A phenylalanine on a strand, in a site rich in arginines, was the landmark of this target, a DUF4258 domain-containing protein from Hyphomicrobiales.

Target sequence: MLVPIFTYTQHARDQIALRSLDQAWVERTILAPDAVEPDPRHPDRRRAFRALPERDGRVLRVVYVVRSAATFHGITAFLDRGRRPGTHEILV

Starting minibinder, 85 residues: SEEERERLKRIVKYYYRKYAEAVANGQTKITKSERSTIISLISSMAFIRANSKLRTKFVSAVKRAKTLEDALDTLDDATFYADLY

The two are predicted to dock like this:
Amino acid sequence: MLVPIFTYTQHARDQIALRSLDQAWVERTILAPDAVEPDPRHPDRRRAFRALPERDGRVLRVVYVVRSAATFHGITAFLDRGRRPGTHEILV
Amino acid sequence: SEEERERLKRIVKYYYRKYAEAVANGQTKITKSERSTIISLISSMAFIRANSKLRTKFVSAVKRAKTLEDALDTLDDATFYADLY
């Protein structure tokens, strides 16, 4: 059984603090996302999305890099615009 | 240049923090000054500046934003695309 290891850029830590996020929400989003897509500009980065019951179903977007099978490096996290239960999403 | 990129990164971080605190304190309506500042920051990002499709997409989103939080989310997306995190 592999125990996941998470590291974070300073930007990601700042976003977690400034946007009143919880690091546990970020890690849950990476490990059990509702959706994952590659970042077309940065092929080593992934974008994971998960609705947060703690934020009334708002969708958290987490950008991260997979370093190895169970090692993840978080780049940023924020609540995604337009992705809410029952609404259409706006993607950039 | 790397100097210009680092300076812009600090400026974006400053305004992001300022506006995120305003949202946390209950501000919903975006002001004309806030919108103009966010558009200027996004337009200054080298990768976005060089890609007119991305620039139009982000600037239009800020122009359409009805709340400061929506505009701030757009700034966050642009910062990610510009690798200025």
């Amino acid at each position: 059984m592999l125990v996941p290891i998470f590291t974070y850029t300073q930007h990601a830590r700042d976003q977690i603090a400034l946007r009143s996020l919880d690091q546990a929400w970020v890690e849950r989003t990476i490990l059990a996302p509702d959706a994952v897509e590659p970042d077309p500009r940065h092929p080593d980065r992934r974008r994971a999305f998960r609705a947060l019951p703690e934020r009334d179903g708002r969708v958290l977007r987490v950008v991260y890099v997979v370093r190895s099978a169970a090692t993840f490096h978080g780049i940023t996290a924020f609540l995604d615009r337009g992705r809410r239960p029952g609404t259409h999403e706006i993607l950039v | 240049s790397e100097e210009e990129r680092e300076r812009l990164k600090r400026i974006v971080k400053y305004y992001y923090r300022k506006y995120a605190e305003a949202v946390a304190n209950g501000q919903t309506k975006i002001t004309k000054s806030e919108r103009s500042t966010i558009i200027s920051l996004i337009s200054s990002m080298a990768f976005i500046r060089a890609n007119s499709k991305l620039r139009t997409k982000f600037v239009s989103a800020v122009k359409r934003a009805k709340t400061l939080e929506d505009a701030l989310d757009t700034l966050d997306d642009a910062t990610f695309y510009a690798d200025l995190y």

All structures and binding outcomes here came from computer predictions, not measurements. Each step mutated the binder, working from the best design so far.

The first step was A24K, at a helix 1 alanine with no steady target contact. The variant's predicted affinity increased, and it was kept. Lys24 hydrogen-bonded to the backbone of target Ala17 and lay against Leu18, so its length probably bridged a gap that alanine could not.

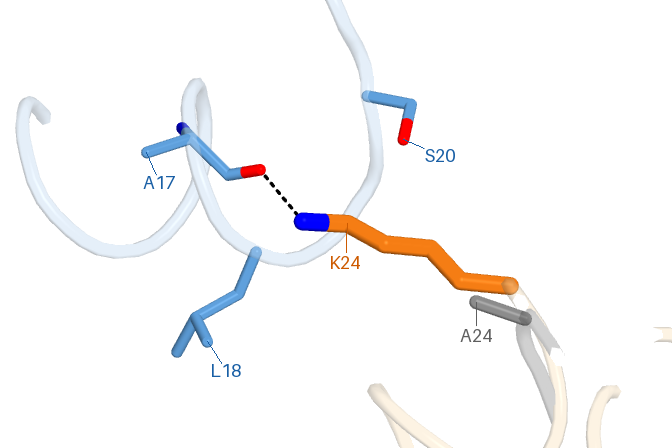
A24K, with the old side chain gray, the new one orange, and target Ala17, Leu18 and Ser20 blue. These views use one predicted model apiece and draw its polar contacts as dashes; the text counts only contacts that most of the models share.

D70A+D77L replaced two helix 5 aspartates, salt-bridged to target Arg81 and Arg61 respectively. The pair greatly strengthened predicted binding and was carried forward. Ala70 only grazed Arg81, which paired with binder Asp73, while Leu77 rested on target Phe78. Covering that ring may have outweighed the lost bridges, though this step alone could not divide the credit.

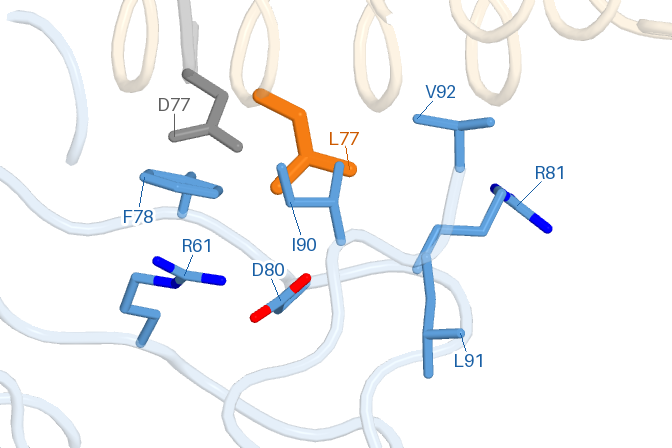
D77L with target Arg61, Phe78 and Arg81.

L77R+D83N changed that leucine and binder Asp83, a loop residue bonded to target His42 and Arg45. The modelled interaction was far weaker than that of the best design so far. No reliable pose emerged; both mutations made the binder more positive, plausibly a poor match for the target's arginines.

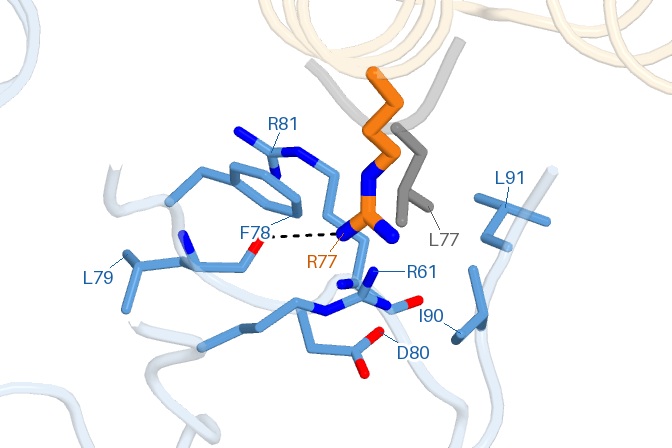
L77R with target Arg61, Phe78 and Asp80.

A61Y+F80L altered a helix 4 alanine that brushed target Val92 and a helix 5 phenylalanine nestled among target Arg47, Arg61, Val63 and Phe78. Predicted affinity fell sharply, and the binder's placement became uncertain. Crowding at 61 or losing the ring at 80 could have been responsible.

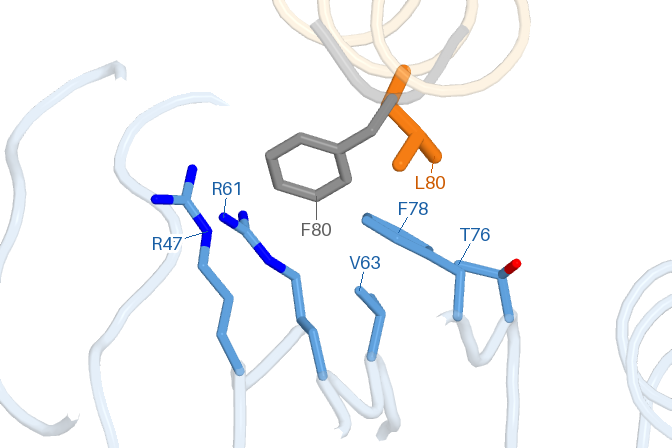
F80L, laid onto the earlier design's pose, with target Arg47, Arg61, Val63 and Phe78.

Y16E+L77R replaced the leucine on target Phe78 and helix 1's Tyr16, which hydrogen-bonded to target Gln15 and Arg19 and touched Leu18. Together they severely weakened computed binding, leaving no dependable pose. Two packing contacts were probably sacrificed, but their costs could not be separated.

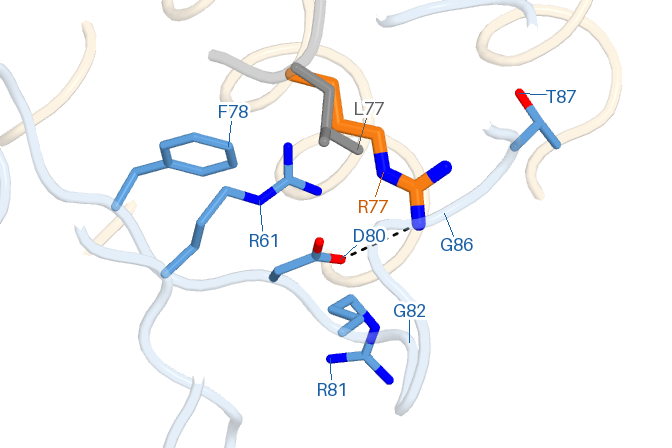
L77R with target Arg61, Phe78 and Arg81.

L77D returned the leucine against target Phe78 to aspartate. With it, the binder formed a weaker predicted interaction. Asp77 still touched Phe78 and regained its salt bridge to target Arg61, yet leucine did better with Ala70 present in both, suggesting that nonpolar packing was worth more here than charge pairing.

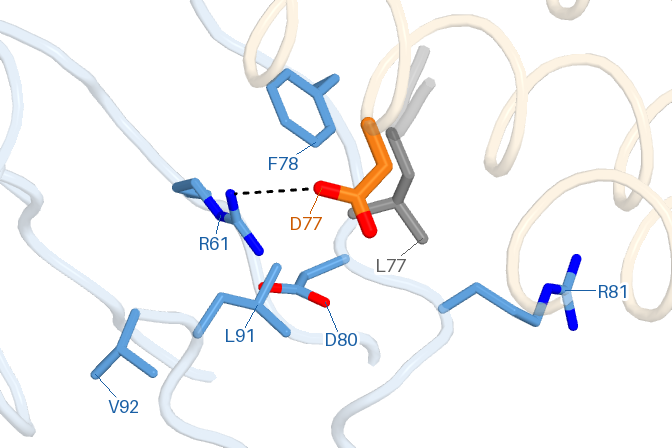
L77D with target Arg61 and Phe78.

D76M removed a helix 5 aspartate that hydrogen-bonded to target Gln15, paired with Arg19 and touched Phe78. Computed affinity dropped steeply, with no trustworthy pose. Methionine presumably could not replace those polar bonds, even with an aromatic ring nearby.

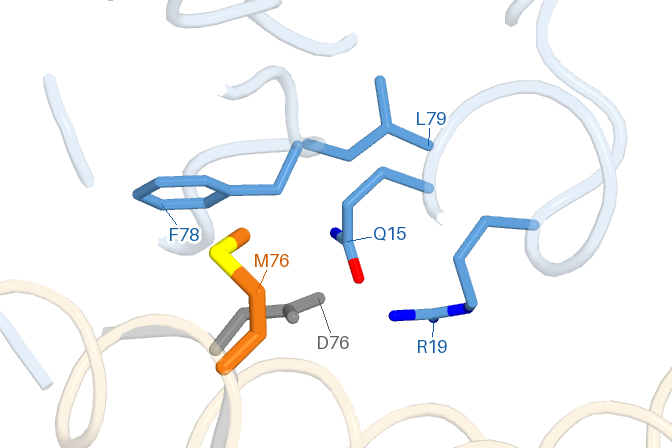
D76M, laid onto the earlier design's pose, with target Gln15, Arg19 and Phe78.

A20L enlarged a helix 1 alanine lying against target Leu18. It greatly weakened predicted binding, and the complex could not be placed with confidence. The spot probably had room for little more than a methyl group.

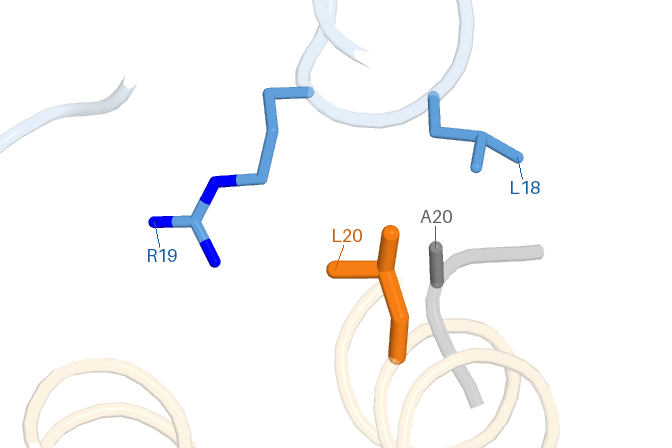
A20L with target Leu18 and Arg19.

E21W changed the neighbouring glutamate, which also touched target Leu18. The modelled interaction came out far weaker. Trp21 found no steady partner, and binder Asp83 lost its distant bridge to target Arg45. The binder may have shifted, though the contacts hardly explained so large a loss.

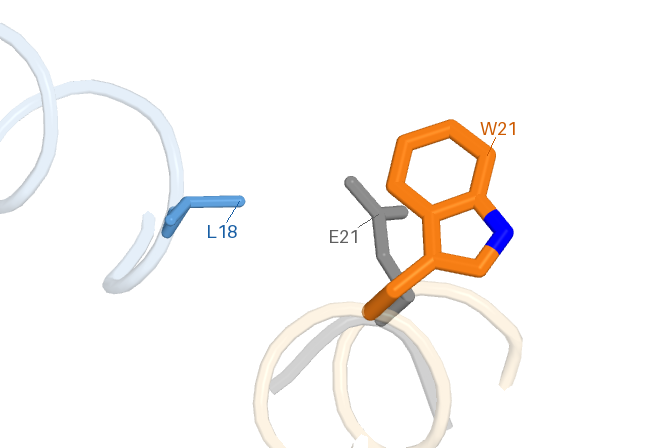
E21W with target Leu18.

D73E lengthened a helix 5 aspartate salt-bridged to target Arg19, Arg58 and Arg81. Predicted affinity decreased sharply. Glu73 kept those bridges, and only a backbone hydrogen bond between binder Phe80 and target Arg41 disappeared, so the contacts offered no clear explanation.

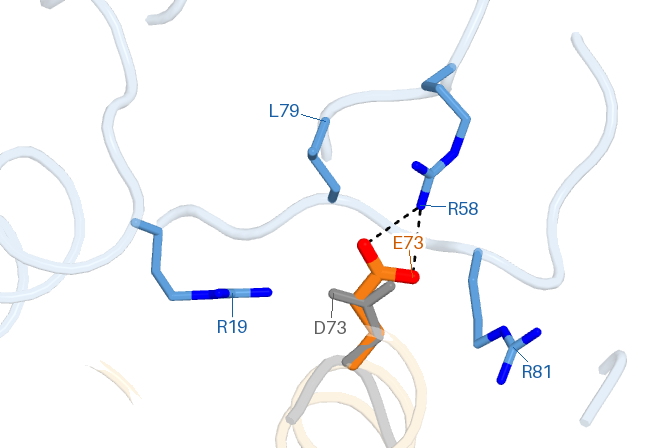
D73E with target Arg19, Arg58 and Arg81.

L77K put lysine in place of the leucine on target Phe78. This alone severely weakened modelled binding and left the pose unresolved. Positive charge near target Arg61 was a likely problem, consistent with both variants that carried Arg77.

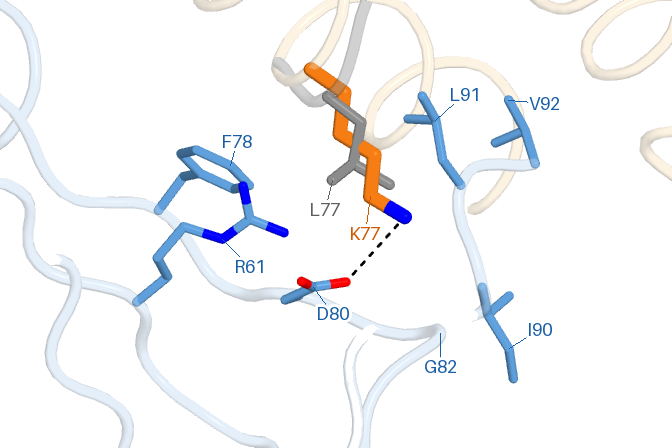
L77K with target Arg61, Phe78 and Asp80.

A20D+D83R changed the alanine against target Leu18 and the aspartate bonded to target His42 and Arg45. Carrying both, the binder made a far weaker predicted interaction, with no settled pose. A carboxylate against leucine, repulsion between arginines, or both could have accounted for it.

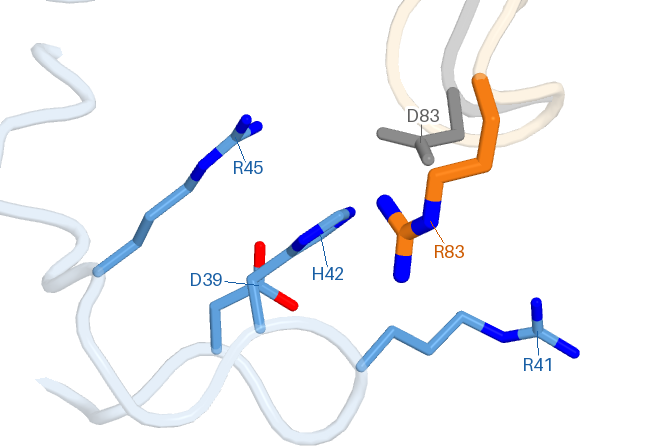
D83R with target Asp39, Arg41, His42 and Arg45.

K13R+L77W replaced a helix 1 lysine that skimmed target Asp14, along with the leucine on target Phe78. Computed affinity fell a long way. Arg13 held no steady contact, while Trp77 spread across target Arg61, Phe78, Asp80, Glu89 and Ile90. Binder Tyr16 and Arg17 both left target Leu18, so the bulky ring may have displaced helix 1, although neither mutation was tested alone.

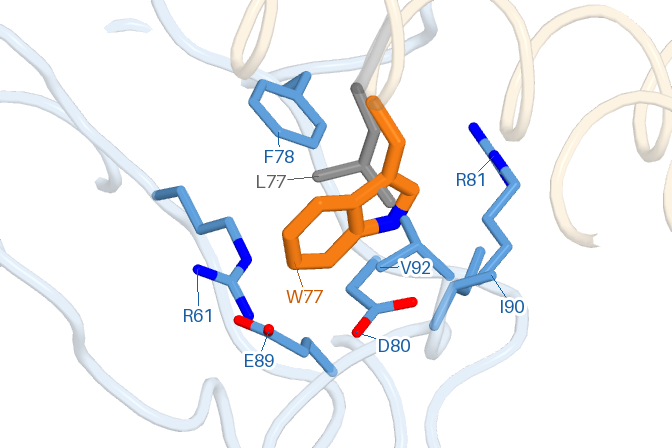
L77W with target Arg61, Phe78, Asp80, Glu89 and Ile90.

F80W enlarged the ring seated among target Arg47, Arg61, Val63 and Phe78. It greatly weakened predicted binding. No reliable arrangement was found, perhaps because the fused rings were too wide for that space.

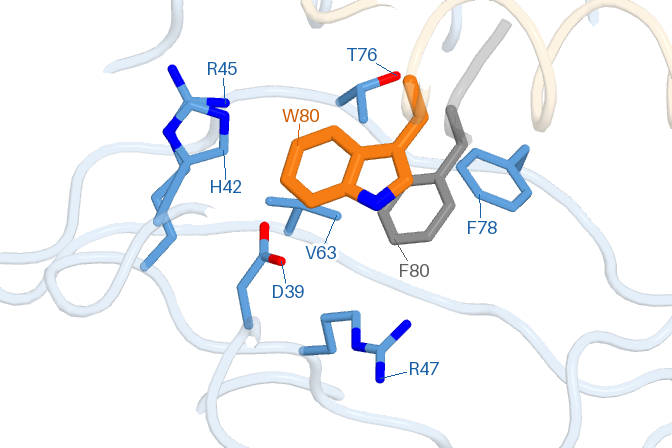
F80W with target Arg47, Val63 and Phe78.

D83L swapped the loop aspartate at target His42 and Arg45 for a similarly shaped, nonpolar residue. The computed interaction was far weaker than that of the best design so far, and its geometry was uncertain. The carboxylate's polar bonds probably mattered more than its shape.

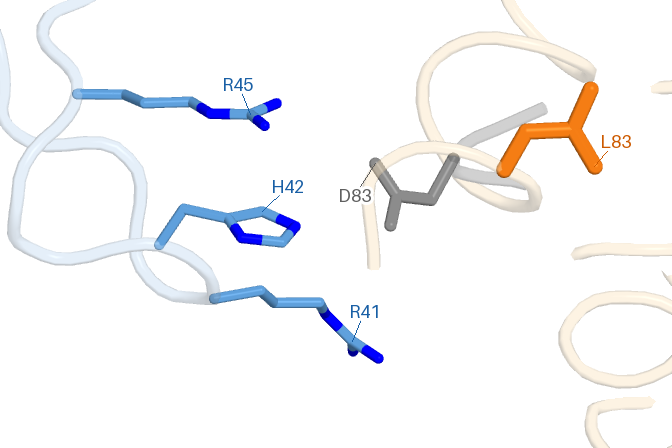
D83L with target Arg41, His42 and Arg45.

K57G+E69Q altered a helix 4 lysine that barely reached target Val92 and a helix 5 glutamate paired with target Arg55. Predicted affinity decreased greatly, with no dependable pose. Glycine may have loosened its helix, and glutamine could not form the salt bridge; either might have dominated.

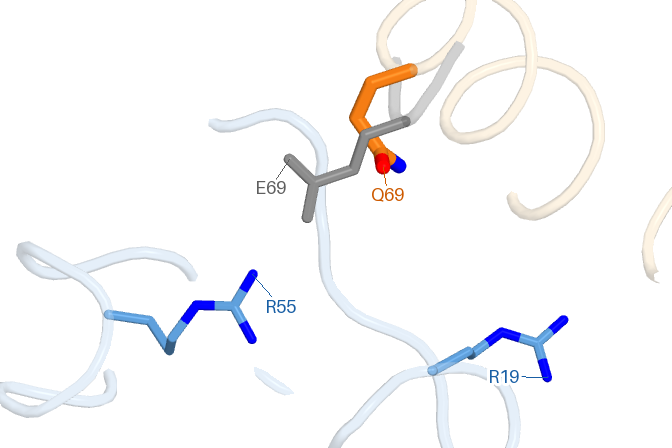
E69Q with target Arg19 and Arg55.

F80Y added a hydroxyl to the ring among target Arg47, Arg61, Val63 and Phe78. It strengthened predicted binding and was kept. Tyr80 stayed against the latter three and hydrogen-bonded to target Asp39 and Arg47. Unlike tryptophan, it apparently preserved the single ring's fit while reaching polar partners.

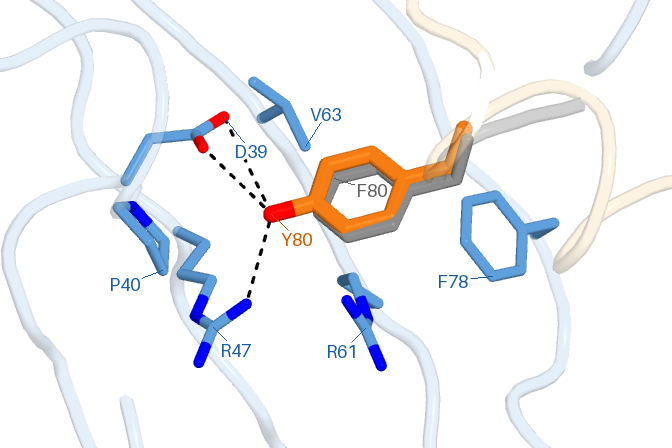
F80Y with target Asp39, Arg47, Arg61, Val63 and Phe78.

The best design overall carried A24K+D70A+D77L+F80Y and was predicted to bind far better than the start.

Its sequence: SEEERERLKRIVKYYYRKYAEAVKNGQTKITKSERSTIISLISSMAFIRANSKLRTKFVSAVKRAKTLEAALDTLDLATYYADLY

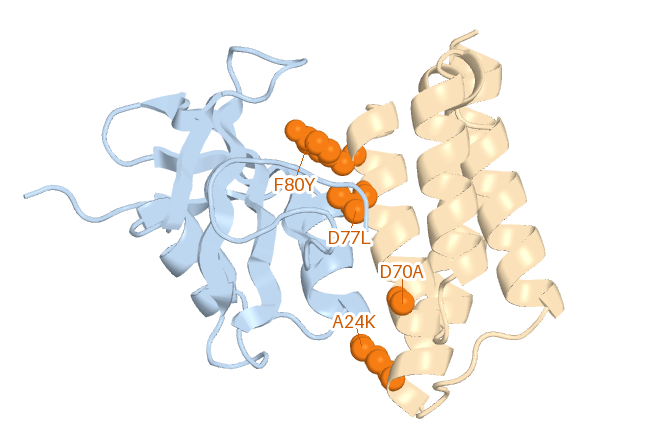
The whole final complex, with the target pale blue, the binder pale orange, and side chains that differ from the start as orange spheres.

Overall, the predictions favored a binder whose helix 5 covered target Phe78 with closely sized side chains: leucine at 77, and tyrosine at 80 to reach target Asp39 and Arg47 as well. Around that core they favored aspartate at 73 and 76 for the target's arginines, and at 83 beside target His42. On helix 1, they favored a small Ala20, a retained Glu21 and a long Lys24 near target Leu18. Binder Tyr16 and Glu69 also made polar contacts, though neither was tested alone.

The changes to avoid, by these predictions, were charge at 77, bulk at 20, tryptophan at 21, 80 and possibly 77, nonpolar replacements at 76 or 83, and even the extra methylene of glutamate at 73.